# Side-chain replacements in a minibinder against a KANL3/Tex30 hydrolase-like protein

The starting design was a 67-residue minibinder with three helices. It sat with its third helix against a patch of target made mostly of loops, while both ends of its chain made further contacts. The target was a KANL3/Tex30 alpha/beta hydrolase-like domain-containing protein from Actinomycetota.

Target sequence, possibly a single domain: MKPKGLILFHGAGGNRDHGTFLDIERLIDIPILRYNFAYREANAKRPPPRADRLIEEVGEVAASFAEKLSVPQSSLVIGGRSMGGRVASMAVANGLPARGLVLLSYPFHPPGKPESLRVNHLHRIRRPTILISGDRDPFGSPQLLRHYAKWISSEVSIHILDGQNHNPKDTSKIIGPLFKWLYSLR

Starting binder: MDDDFDDLSKSEKKELFKKAKKAIAKMKKIAKKDKDYSNFNEDEFDFYYNVLISLGNGKVKPKDIEI

In silico complex, binder last:
């Protein structure tokens, strides 16, 4: 089924105006929602609440955007950068309908604590997923990414960006793979 | 917008950086005391980690804020 829309959730310190999100909206020809979580709208200097509140918000936003577009939620691709992608992936693992999942710089563990893994929900993800991360990302090595991507119970597309950290600067290296992957979901 | 905190003033960035240093120090203490990390907010850590890396002008490295 062709994707009817895409929702992008920002990372812990980010917002809807992240340059990658703006470039995705400009260059990819489907309805795009760049979403600001409520805590970010309230105060840019505050840390996010616990993940279960954000997961609930992801579900509400997905339902609202699907209604606005008059499409089923299962036709929407959802995801985001860092925390935003992780929270979206947890919502999908919990049963939120989606066409596919976009994980930009997925934060597998806190830097310096590789044993503290954020992967337990991945085996419950049954939707096509794309992972795009820098090879120098302190939140997760290429080896960890390739290993835990296999836990996802669906097709996974993996793109590791040479010379990039947790916030890749060259959005062209993200847009190309993302566009090809979205097109492949026909 | 290239950085997560571009919408903050220089004064707000200085305040946030100081707050992040204090928060990371407290979170390290919690991580040491809480063997199962049940009292540790992962996303709060990632937020303040990103503050320190983004606003530290290259002077703060990932190893300086490891838990």
């Amino acid at each position: 089924m062709k994707p009817k829309g895409l929702i992008l959730f920002h990372g812990a310190g980010g917002n809807r105006d992240h340059g990658t999100f703006l470039d995705i909206e400009r260059l990819i020809d489907i309805p795009i929602l760049r979403y600001n979580f409520a805590y970010r709208e309230a105060n840019a200097k505050r840390p996010p609440p616990r993940a279960d509140r954000l997961i609930e918000e992801v579900g509400e936003v997905a339902a609202s955007f699907a209604e606005k577009l008059s499409v089923p939620q299962s036709s929407l691709v959802i995801g985001g950068r860092s925390m935003g992608g992780r929270v979206a992936s947890m919502a999908v693992a919990n049963g939120l309908p989606a066409r596919g999942l976009v994980l930009l710089s997925y934060p597998f563990h806190p830097p310096g604590k590789p044993e503290s893994l954020r992967v337990n929900h991945l085996h419950r993800i049954r939707r096509p997923t794309i992972l795009i991360s820098g090879d120098r990302d302190p939140f997760g090595s290429p080896q960890l990414l390739r290993h835990y991507a296999k836990w996802i119970s669906s097709e996974v597309s993996i793109h590791i960006l040479d010379g990039q950290n947790h916030n890749p600067k060259d959005t062209s290296k993200i847009i190309g793979p993302l566009f090809k992957w979205l097109y492949s979901l026909r | 917008m290239d950085d997560d905190f571009d919408d903050l003033s220089k004064s707000e960035k200085k305040e946030l950086f100081k707050k992040a240093k204090k928060a990371i120090a407290k979170m390290k203490k919690i991580a040491k005391k809480d063997k199962d990390y049940s009292n540790f907010n992962e996303d709060e850590f990632d937020f303040y980690y990103n503050v320190l890396i983004s606003l530290g002008n290259g002077k703060v490295k990932p190893k300086d804020i490891e838990i």

On helix 3, binder F47 lay against target A12, G13 and K45 through P48, while binder D43 formed a salt bridge with target R86, and binder E42 and D46 paired with target R118. All structures were predicted, and every effect on binding was judged from those computed interfaces, without measurement.

## Trial 1: F40->Y and F45->V

The replacements F40->Y and F45->V ranked worse than the starting design, which remained the running best. Binder position 40 only grazed target R50 with either side chain, and valine at 45 still touched target P110. Elsewhere, contacts shifted both ways: binder E42 gained a salt bridge to target R86, while binder Y37 lost its hydrogen bond to target K113. Valine may have covered the proline less well than an aromatic ring, but neither replacement was tested alone.

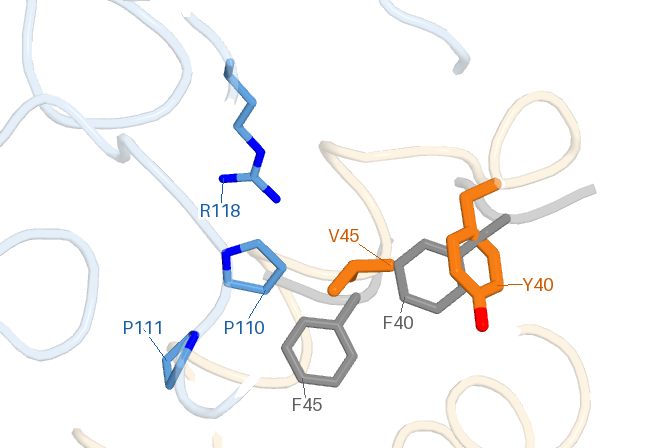
F45->V and F40->Y, with old side chains in gray, new ones in orange, and target P110, P111 and R118 in blue. Only one of the repeated predictions is pictured each time, with dashes for its possible hydrogen bonds; the text follows the consensus of the predictions, so the two can differ.

## Trial 2: D2->M and L16->P

With D2->M and L16->P, the design scored far below the running best. Binder D2 had made a backbone hydrogen bond with target N167, and binder L16 had rested against target K45. The variant could not be placed reliably on the target. Proline lacks the amide hydrogen that a helix relies on, so disruption of helix 1 was a plausible cause.

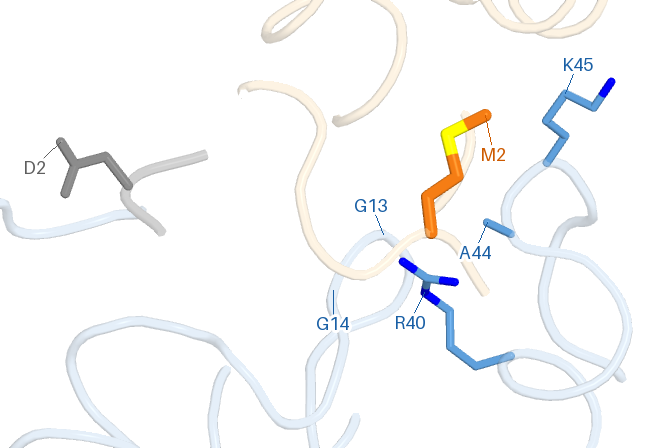
D2->M laid onto the earlier design's pose, with target G13, G14, R40, A44 and K45.

## Trial 3: N50->D

The single replacement N50->D ranked better and became the running best. On binder helix 3, the asparagine had only brushed target F139 and H166. Aspartate instead settled against target G13 and hydrogen-bonded to its backbone. Glycine leaves its backbone accessible, and a carboxylate is a good acceptor for an amide hydrogen, which probably explained the gain. Other contacts moved too, including a new backbone hydrogen bond between binder I67 and target P111.

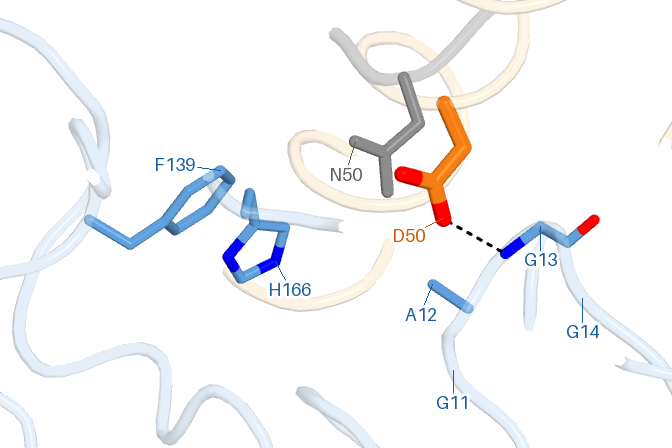
N50->D with target G11 through G14, F139 and H166.

## Trial 4: D4->E, E44->P and E66->D

Together, D4->E, E44->P and E66->D ranked far worse than the running best and were dropped. Binder D4 had touched target G14, binder E44 target P47, and binder E66 target P111 and G112. No trustworthy arrangement emerged for the variant. The two loop replacements preserved charge, so suspicion fell mainly on the proline, which could have distorted helix 3.

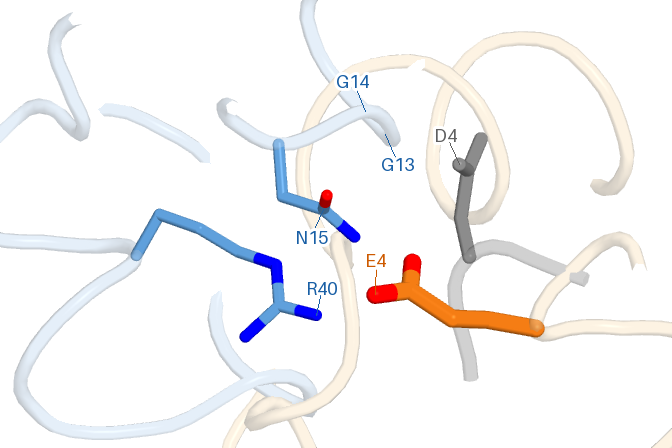
D4->E superimposed on the earlier design's pose, with target G13, G14, N15 and R40.

## Trial 5: F5->Y, E44->M and F47->R

The combination F5->Y, E44->M and F47->R was expected to reduce affinity sharply, and the running best stood. Binder F5, in the N-terminal loop, had contacted target G13, and binder E44 target P47. Binder F47 had spanned two target loops. The new complex was too uncertain to interpret, but a flexible, charged arginine seemed a poor substitute for a flat ring beside target K45 and R46. The other replacements may also have contributed.

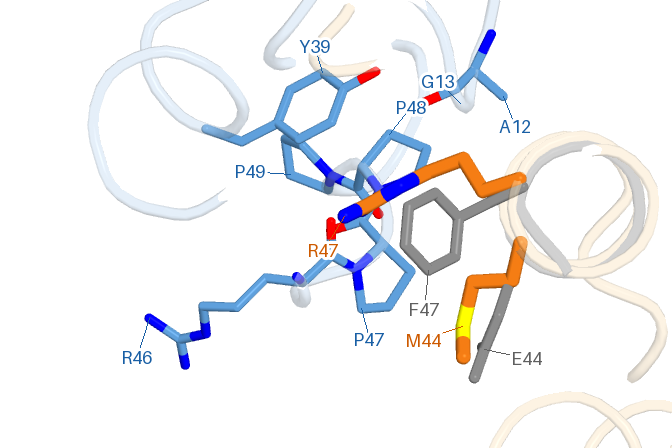
F47->R and E44->M laid onto the earlier design's pose, with target A12, G13 and R46 through P49.

## Trial 6: D4->E, Y48->F and P62->A

A variant carrying D4->E, Y48->F and P62->A scored about level with the running best and was not kept. Binder E4 retained the contacts with target G14 and R40 and added hydrogen bonds to target N15. Binder F48 leaned on target P47, which the tyrosine had only skimmed, and binder A62 met target P138 as the proline had. The added contacts brought no net advantage. The apparent tolerance of D4->E also made it a less likely culprit in trial 4.

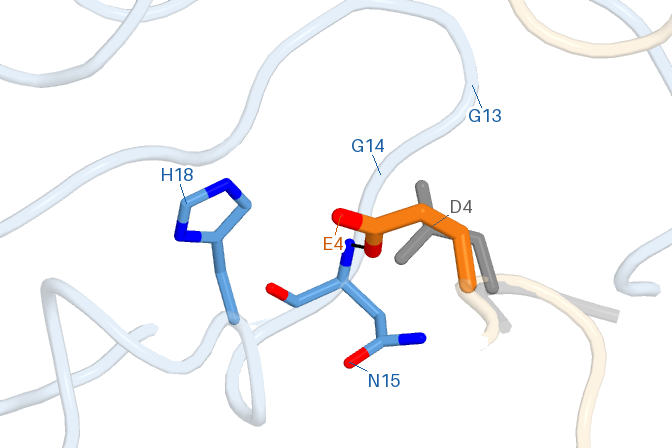
D4->E with target G13, G14, N15 and H18.

## Trial 7: D2->N, D50->Q and P62->N

Making D2->N, D50->Q and P62->N put the design below the running best, so it was set aside. Binder N2 gained a backbone hydrogen bond with target G19, and binder N62 stayed against target P138. Binder Q50, however, lost the hydrogen bond to target G13 and made only glancing contacts. Although the replacements were not separated, this fitted trial 3: the site seemed to prefer aspartate to either neutral amide.

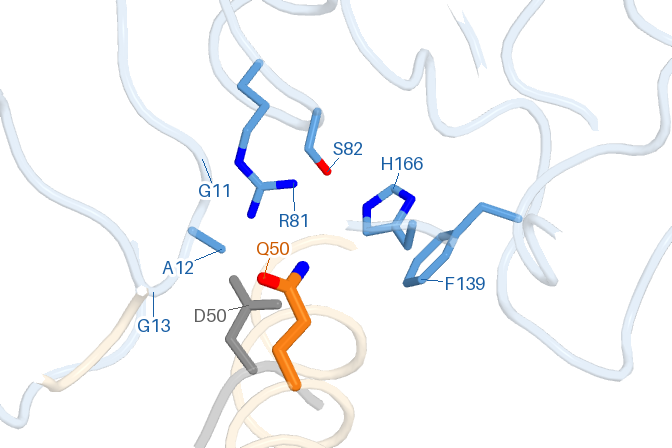
D50->Q with target G13, R81, S82, F139 and H166.

## Trial 8: N39->D and I67->L

The pair N39->D and I67->L scored above the running best, and both were carried forward. Binder position 39, in helix 2, had no consistent target contact before or after. At the binder's C-terminus, leucine lay against target P110 and K113 and kept the backbone hydrogen bond with target P111, just as isoleucine had. The contacts did not explain the improvement.

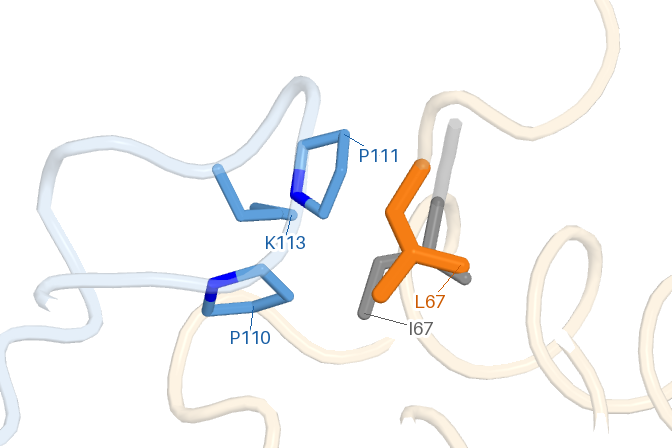
I67->L with target P110, P111 and K113.

## Trial 9: D7->E, F40->N and F45->Y

The replacements D7->E, F40->N and F45->Y were expected to enhance affinity and gave a new running best. Binder E7 preserved the salt bridge to target R40, and binder position 40 remained without a stable partner. Binder Y45 stayed on target P110 and P111 but gave up the contact with target F139. Glutamate's longer reach may have suited the salt bridge, and tyrosine retained a ring to lay against the prolines, but no one replacement could be credited.

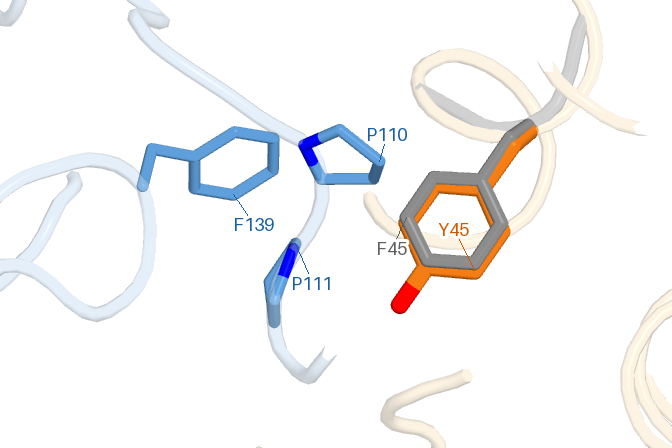
F45->Y with target P110, P111 and F139.

## Trial 10: F47->I and L67->Q

Combining F47->I with L67->Q ranked far worse, leaving the running best unchanged. The variant had no dependable placement. Branched isoleucine probably could not reproduce the broad contact of binder F47 with target A12, G13 and K45 through P48. Glutamine also put a polar group where binder L67 had met target P110 and K113, so either change could have been responsible.

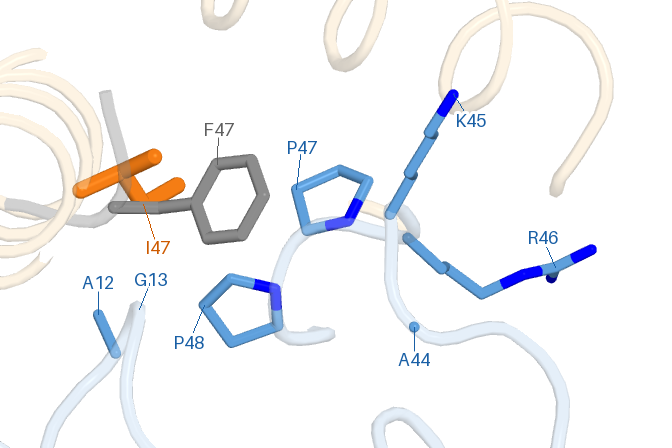
F47->I with target A12, G13 and A44 through P48.

## Trial 11: E7->G

On its own, E7->G scored far below the running best and was discarded. The salt bridge to target R40 vanished, and glycine made no lasting contact in its place. Binder D4 also lost its backbone hydrogen bonds with target N15 and R40. This suggested that the acid at position 7 anchored the binder's N-terminal loop, which glycine's flexibility may have loosened further.

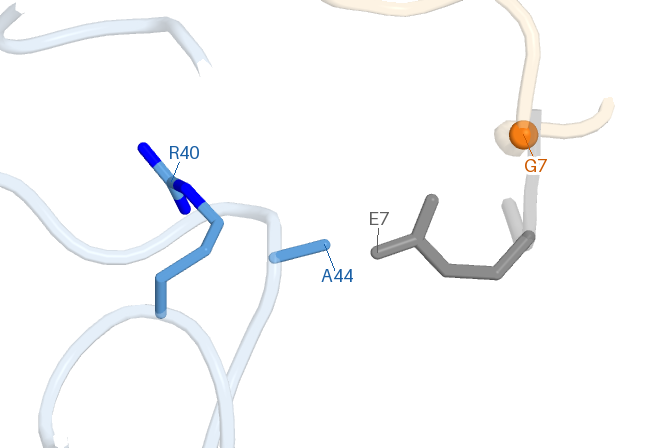
E7->G with target R40 and A44.

## Trial 12: E66->A

The replacement E66->A left the ranking essentially unchanged and was not adopted. In the binder's C-terminal loop, glutamate had touched target P111 and G112, whereas alanine touched only P111. Unlike binder E7, this acid had formed no salt bridge, which may be why it was dispensable.

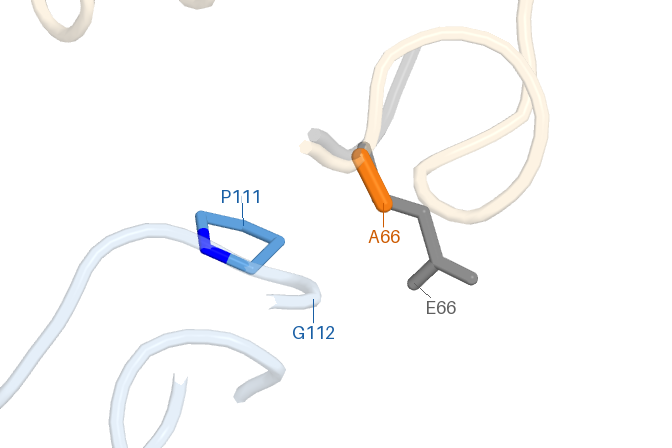
E66->A with target P111 and G112.

## Trial 13: F47->I and L67->V

With F47->I and L67->V, the design ranked far worse, and the running best held. Binder F47 had bridged the target loops around G13 and P47, and binder L67 had rested on target P110 and K113, but the variant's position was unresolved. Keeping position 67 hydrophobic did not rescue F47->I. That strengthened the case for the ring, although the shorter valine could have carried its own cost.

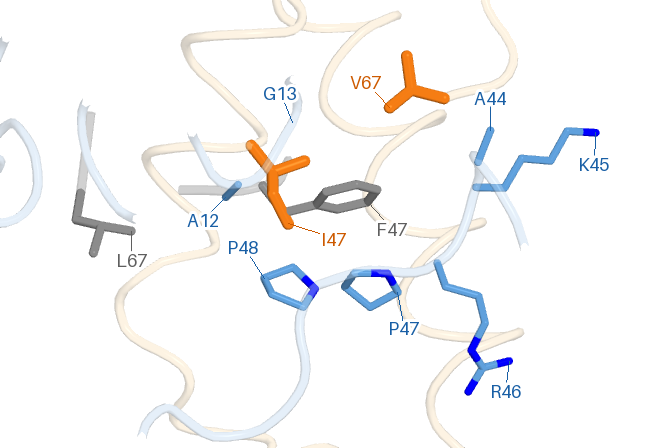
F47->I and L67->V with target A12, G13 and A44 through P48.

## Trial 14: E7->D, Y45->Q and D46->S

The set E7->D, Y45->Q and D46->S was expected to reduce affinity greatly and was not retained. No convincing complex was predicted. Serine removed the charge with which binder D46, lying against target F139, had paired with target R118. Glutamine removed the ring facing target P110 and P111. Those losses seemed likelier causes than E7->D, since aspartate there had reached target R40 in earlier designs.

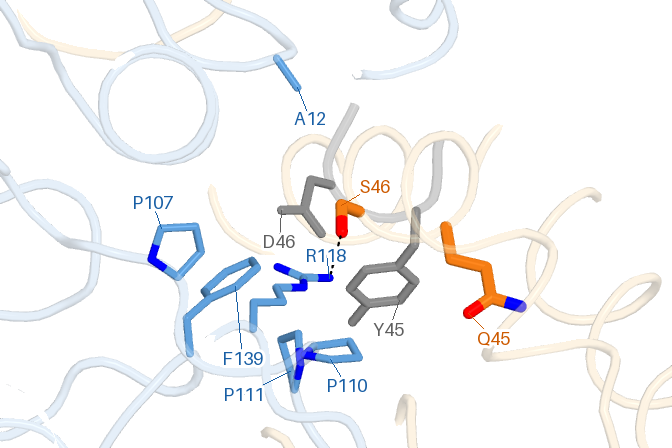
D46->S and Y45->Q with target P110, P111, R118 and F139.

## Trial 15: D39->V and P62->A

The replacements D39->V and P62->A ranked about the same as the running best, which stayed in place. Binder position 39 still had no regular partner, while binder A62 picked up a contact with target P138 that the proline lacked in this background. Neither position appeared to be demanding.

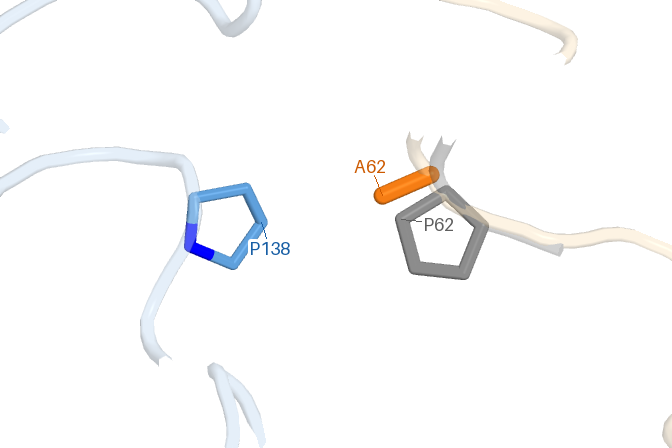
P62->A with target P138.

## The design with D7->E, N39->D, F40->N, F45->Y, N50->D and I67->L

The overall best was the design from trial 9, which included the replacements from trials 3 and 8. It ranked far better than the start, and its interface was predicted with confidence.

Final binder: MDDDFDELSKSEKKELFKKAKKAIAKMKKIAKKDKDYSDNNEDEYDFYYDVLISLGNGKVKPKDIEL

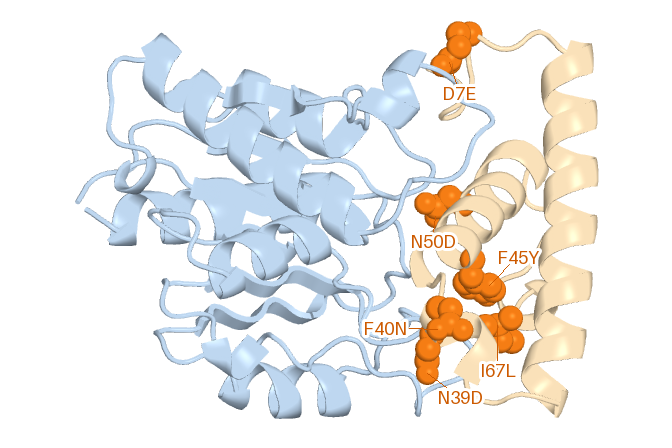
The whole final complex, with the target in pale blue, the binder in pale orange and side chains that differ from the start as orange spheres.

The predictions favored a binder that offered acids to the target's arginines and rings to its proline-rich loops. Helix 3 carried the core: binder E42 and D46 paired with target R118, and binder D43 with target R86. The best design had phenylalanine at binder position 47 between two target loops, and aromatic side chains at 45 and 49 against target P111. At the C-terminus, hydrophobic binder L67 met target P110 and K113.

Single replacements gave the clearest evidence, favoring aspartate at binder position 50 for the backbone of target G13, and an acid at binder position 7 for target R40. Binder positions 39, 62 and 66 looked more forgiving. The predictions argued against glycine at 7 and, from combined replacements only, against proline at helical positions 16 and 44, removing the rings at 45 and 47, or giving up the charge at 46.